The target is YxiS, from Bacillales.

Target sequence: MDNKSVEELIIKKYQDGEKTMIRLFVEWCRNHQLDPHMVYHLAYPEQEKNSILIEILEEIDQQDPLKIPDHTLLEVLQYFGNDELAFVVVDLIEKKSRRS

Starting nanobody sequence: ELQLVESGGGLVQAGGSLTVSCAASGRGFEDLALGWSRQAPGKERELVAGISALGTTIYADTVKGRFTISRDNAKNTLYLQMNSLKPEDTAMYYCAAREYSSDLSNTTYWGQGTQVTVSG

All structures and binding effects described here are predicted by computation rather than measured in a laboratory.

The first design changes the binder's asparagine 106 to alanine, in CDR3, and predicted affinity rises. Asn106 rests against target Leu42, which alanine hardly reaches. Meanwhile binder Arg98, initially paired with target Glu84, gains a salt bridge to target Asp91. The smaller residue may let the loop settle where this pair can form. This design becomes the template, the best so far and the basis for further edits.

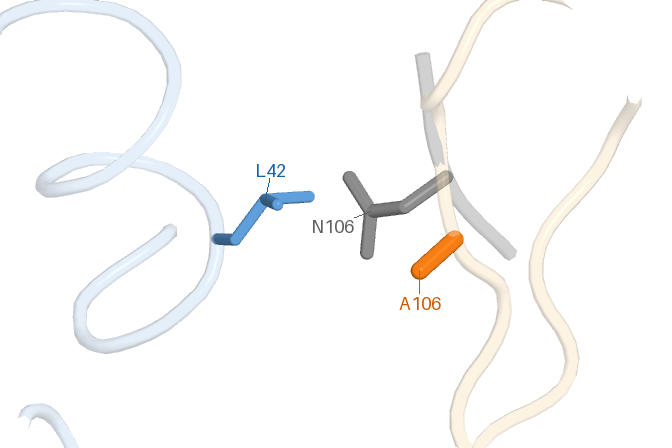
Asparagine 106 to alanine beside target Leu42, with the old side chain gray, the new one orange and the target blue. Throughout, dashed lines are the polar contacts of just the one model drawn; some don't hold up in repeat predictions, and the text doesn't count them.

Changing isoleucine 58 to tryptophan, in CDR2, gives a far poorer predicted binder. Ile58 fits against target Gln78, Ala86, Phe87 and Val90, whereas the tryptophan design cannot be placed reliably on the target. The double ring is probably too large for this mostly nonpolar patch, and Ile58 stays.

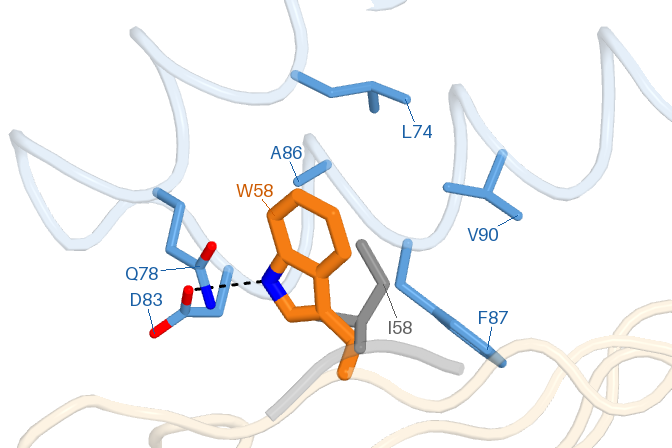
Isoleucine 58 to tryptophan, with target Gln78, Ala86, Phe87 and Val90.

With the edit of the binder's arginine 98 to tryptophan, in CDR3, predicted affinity decreases. The salt bridge to target Asp91 gives way to packing against target Phe87. Binder Ala33, Tyr100 and Ala106 also gain contacts, but the extra packing apparently cannot replace the charge pair. The template is unchanged.

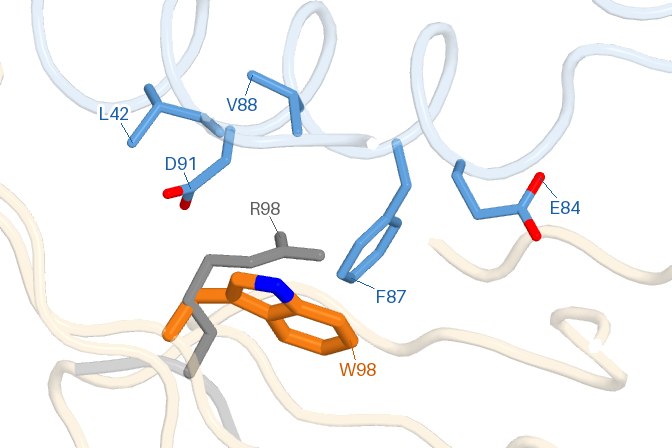
Arginine 98 to tryptophan, with target Glu84, Phe87 and Asp91.

Glycine 50 to leucine, in CDR2, is computed to be highly unfavorable. Gly50 only grazes target Phe87, and with leucine no dependable model of the complex emerges. A light contact need not mean spare room: glycine, lacking a side chain, may be what lets the surfaces approach. The edit is dropped.

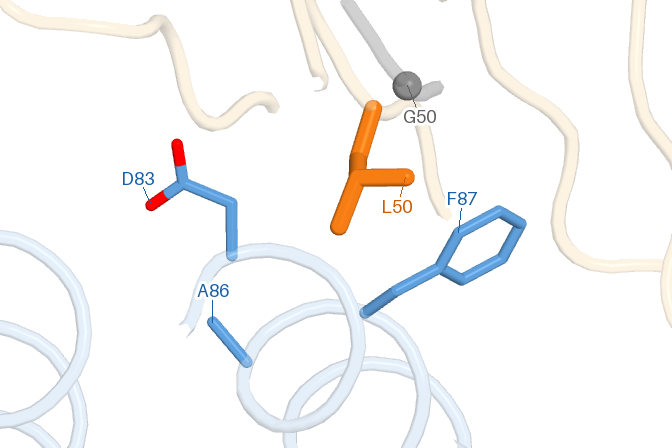
Glycine 50 to leucine, with target Asp83, Ala86 and Phe87.

Editing leucine 104 to methionine, in CDR3, leaves predicted affinity about the same. Leucine brushes target Leu42, and methionine brushes both that residue and target Leu92. Exchanging similarly sized hydrophobic side chains at a loose contact seems to matter little, and the template keeps leucine.

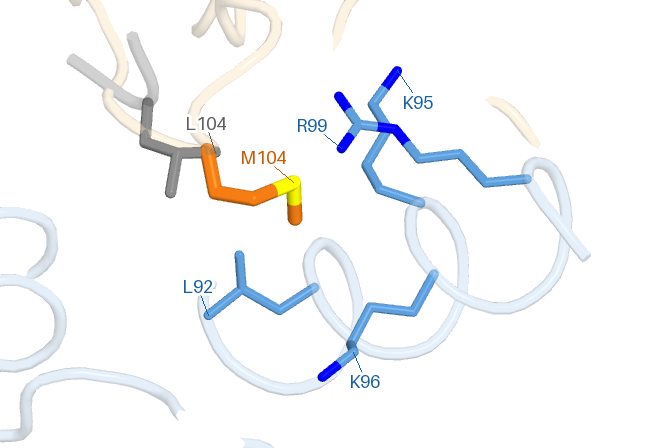
Leucine 104 to methionine, with target Leu92, Lys95, Lys96 and Arg99.

A design changing the binder's leucine 34 to tyrosine, in CDR1, ranks worse and is set aside. Either residue makes only marginal contact with target Phe87, so the effect is probably indirect. Binder Ala106 now meets target Leu42, while binder Arg98 loses its salt bridge to target Asp91, suggesting that the larger ring shifts CDR3.

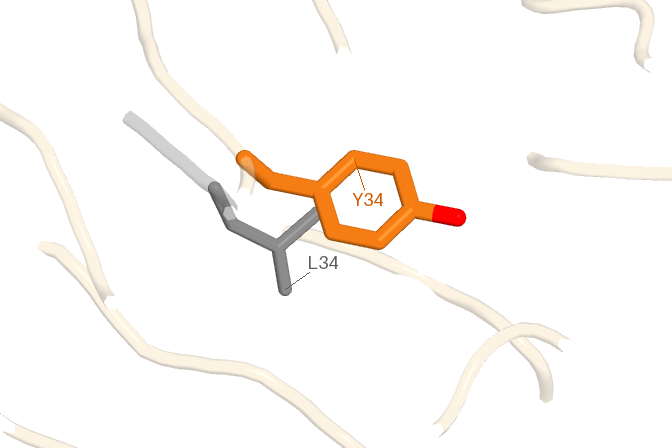
Leucine 34 to tyrosine, with no target residue near enough to be drawn.

Predicted affinity falls on changing the binder's arginine 98 to glutamine. Shorter and neutral, glutamine cannot keep the salt bridge to target Asp91 and merely skims target Leu42 and Val88. Binder Ala33 gains contact with Asp91, but polarity alone seems insufficient at position 98, so arginine remains.

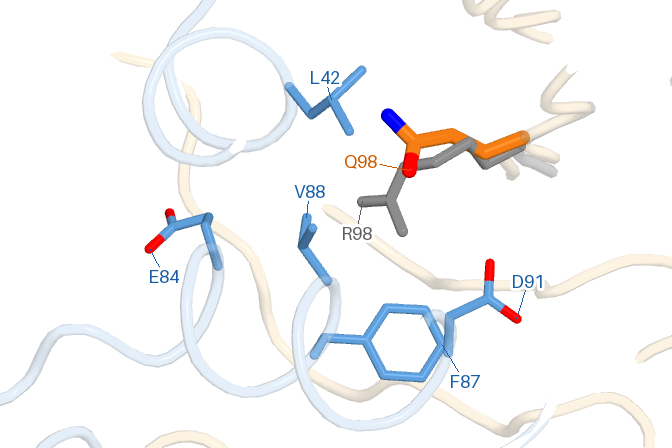
Arginine 98 to glutamine, with target Leu42, Val88 and Asp91.

The design with glycine 50 to isoleucine ranks far worse than the template. Glycine's faint contact with target Phe87 is replaced by no credible binding arrangement. As with leucine, a bulky side chain probably crowds the interface, and glycine is retained.

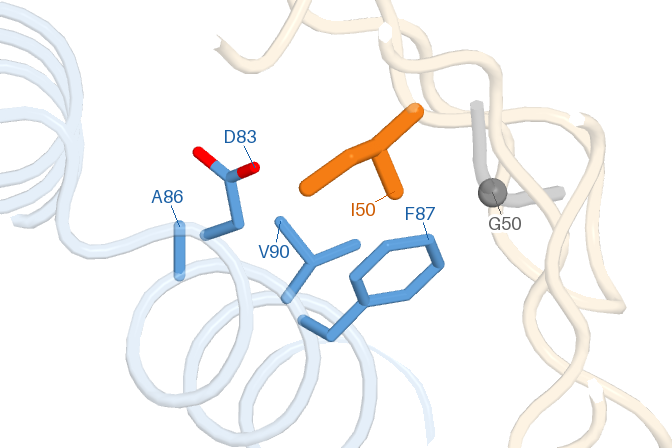
Glycine 50 to isoleucine, with target Asp83, Ala86, Phe87 and Val90.

Changing the binder's arginine 98 to lysine is computed to be unfavorable. Lysine keeps the positive charge, yet it hydrogen bonds to the backbone of target Leu42 instead of pairing with target Asp91, which binder Ala33 again contacts. The salt bridge seems to need arginine's reach and broad guanidinium group, so the template stands.

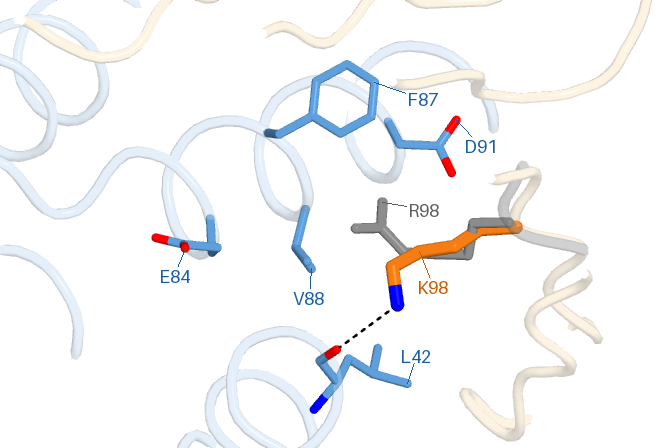
Arginine 98 to lysine, with target Leu42, Glu84 and Asp91.

Alanine 53 to arginine, in CDR2, makes a better predicted binder. Ala53 scarcely contacts the target's Glu94 and Arg98. The new arginine lies near that target arginine, where like charges should repel, so local contacts do not explain the gain. It may come from CDR3, where Ser102 and Asp103 gain backbone hydrogen bonds with target Lys95, and Leu104 settles against target Leu34. This design becomes the template.

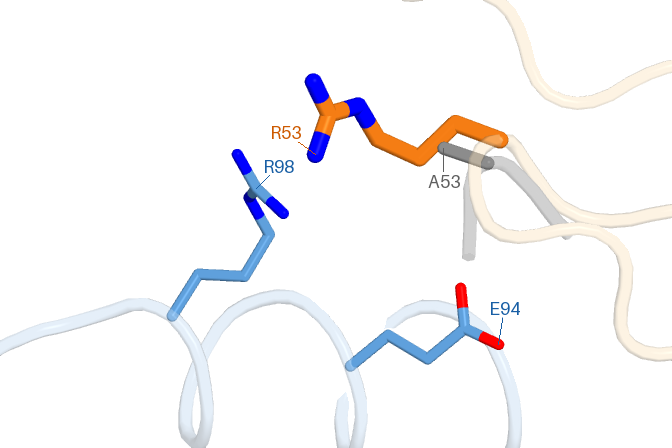
Alanine 53 to arginine, with target Glu94 and Arg98.

On editing leucine 104 to phenylalanine, predicted affinity falls sharply. In this template Leu104 nestles among target Leu34, Met38 and Leu92, and phenylalanine keeps only the first two. Backbone hydrogen bonds from binder Tyr59 to target Gln78 and from binder Asp103 to target Lys95 also disappear. The rigid ring may fit this hydrophobic patch badly enough to displace the binder. Leucine stays.

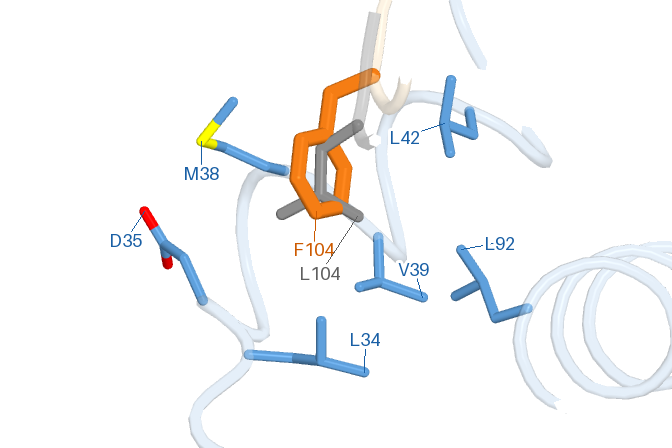
Leucine 104 to phenylalanine, with target Leu34, Met38, Leu42 and Leu92.

Alanine 106 to leucine yields a much poorer predicted binder and is not carried forward. Leucine presses on target Leu42, which alanine only grazes, and binder Asp31 gains a salt bridge to target Arg98. However, binder Arg98 loses target Asp91, and binder Ile58 and Tyr59 lose contacts with target Ala86 and Gln78, respectively. Since alanine outranks both asparagine and leucine, bulk here probably pushes more valuable contacts apart.

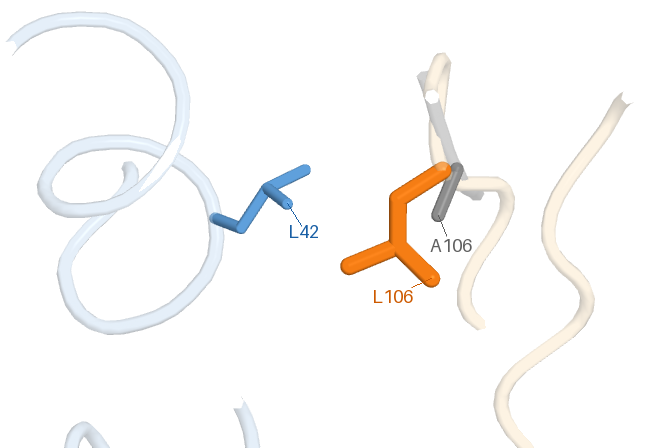
Alanine 106 to leucine, with target Leu42.

A design changing aspartate 103 to glutamate, in CDR3, ranks about level with the template. Both residues make a backbone hydrogen bond with target Lys95, which plausibly depends little on side-chain length. Binder Ile58 loses contact with target Val90, and binder Ser102 its bond to Lys95, at no evident net cost. Asp103 is kept.

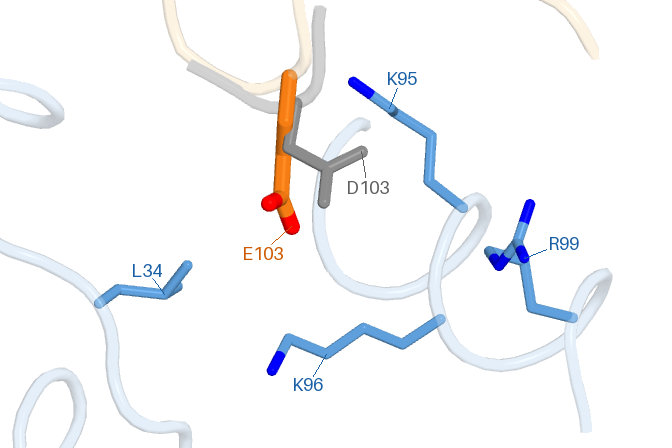
Aspartate 103 to glutamate, with target Leu34, Lys95, Lys96 and Arg99.

With alanine 33 to serine, in CDR1, predicted affinity increases. Alanine lies against target Phe87, while serine hydrogen bonds to target Asp91, and binder Leu47 picks up contact with Phe87. A hydroxyl likely suits this spot by giving the carboxylate a partner with little added bulk. Although binder Ile58 loses target Val90 and binder Asp103 loses its backbone bond to target Lys95, this design becomes the template.

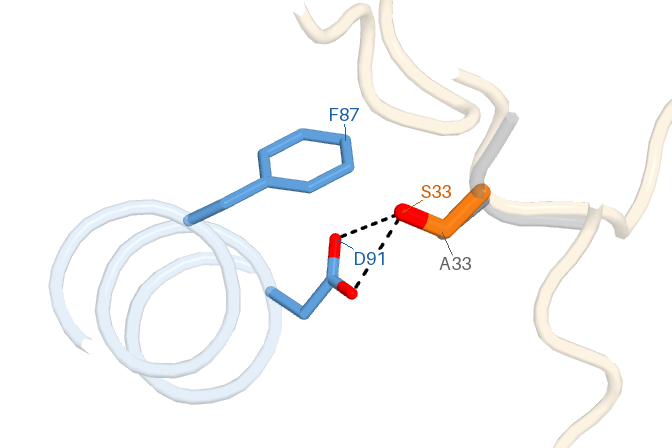
Alanine 33 to serine, with target Phe87 and Asp91.

Serine 52 to phenylalanine, in CDR2, is computed to be strongly unfavorable. Ser52 hydrogen bonds to target Glu94, whereas the edited binder finds no convincing position on the target. Phenylalanine's side chain cannot make that bond and is probably too large as well, so serine remains.

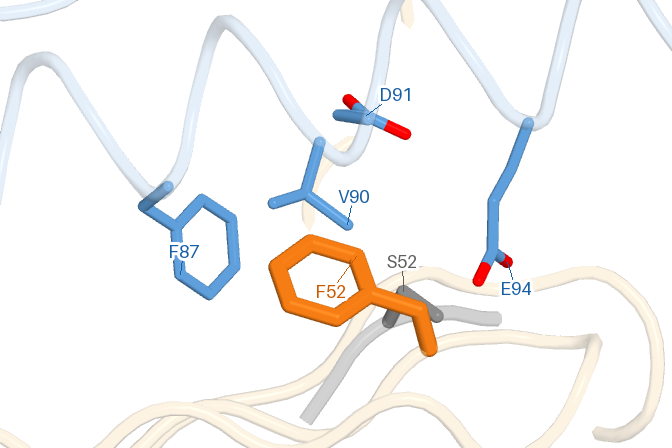
Serine 52 to phenylalanine, with target Phe87, Val90, Asp91 and Glu94.

Changing serine 33 to tyrosine greatly decreases predicted affinity. Ser33 bonds to target Asp91, but the tyrosine complex is too uncertain for its contacts to be read. Tyrosine also has a hydroxyl, though on a ring that likely overfills a space suited to alanine or serine. The template keeps Ser33.

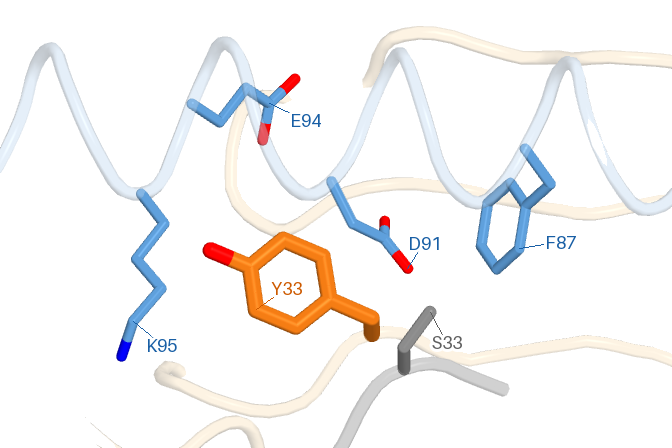
Serine 33 to tyrosine, with target Phe87, Asp91, Glu94 and Lys95.

The best design overall combines alanine 33 to serine, alanine 53 to arginine and asparagine 106 to alanine. It ranks far better than the start, and its interface is predicted with confidence.

Its sequence: ELQLVESGGGLVQAGGSLTVSCAASGRGFEDLSLGWSRQAPGKERELVAGISRLGTTIYADTVKGRFTISRDNAKNTLYLQMNSLKPEDTAMYYCAAREYSSDLSATTYWGQGTQVTVSG

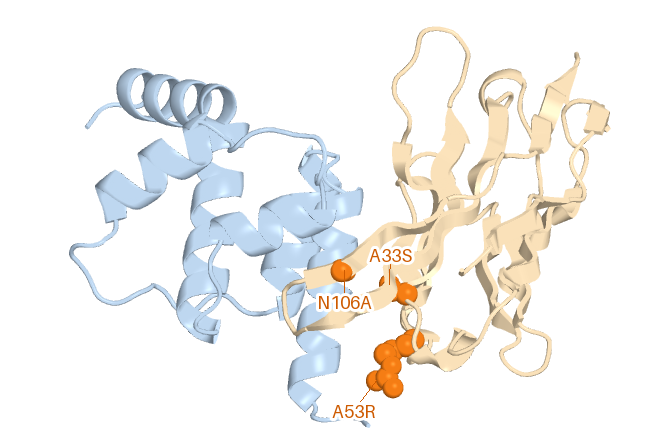
The whole final complex, with the target pale blue, the binder pale orange and the side chains that differ from the start as orange spheres.

Against YxiS, the predictions favor a binder that supplies partners for the target's helical Asp91 and Glu94. Asp91 takes a salt bridge from binder Arg98, which outranks lysine, glutamine and tryptophan, and hydrogen bonds from binder Ser33 and Tyr100. Glu94 bonds to the binder's small polar Ser52 and Thr56, while binder Asp103 pairs with target Lys95. Arginine is preferred to alanine at binder position 53, for reasons that remain unclear.

For packing, the predictions favor medium-sized aliphatic side chains over aromatic ones at binder Ile58, against target Ala86 and Phe87, and at binder Leu104, against target Leu34, Met38 and Leu92. Framework Leu47 also covers target Phe87, though no edit tests it. Binder positions 33, 50, 52 and 106 are best kept small, as serine, glycine, serine and alanine. The edits to avoid are those that add bulk there or trade the salt bridge to target Asp91 for more packing.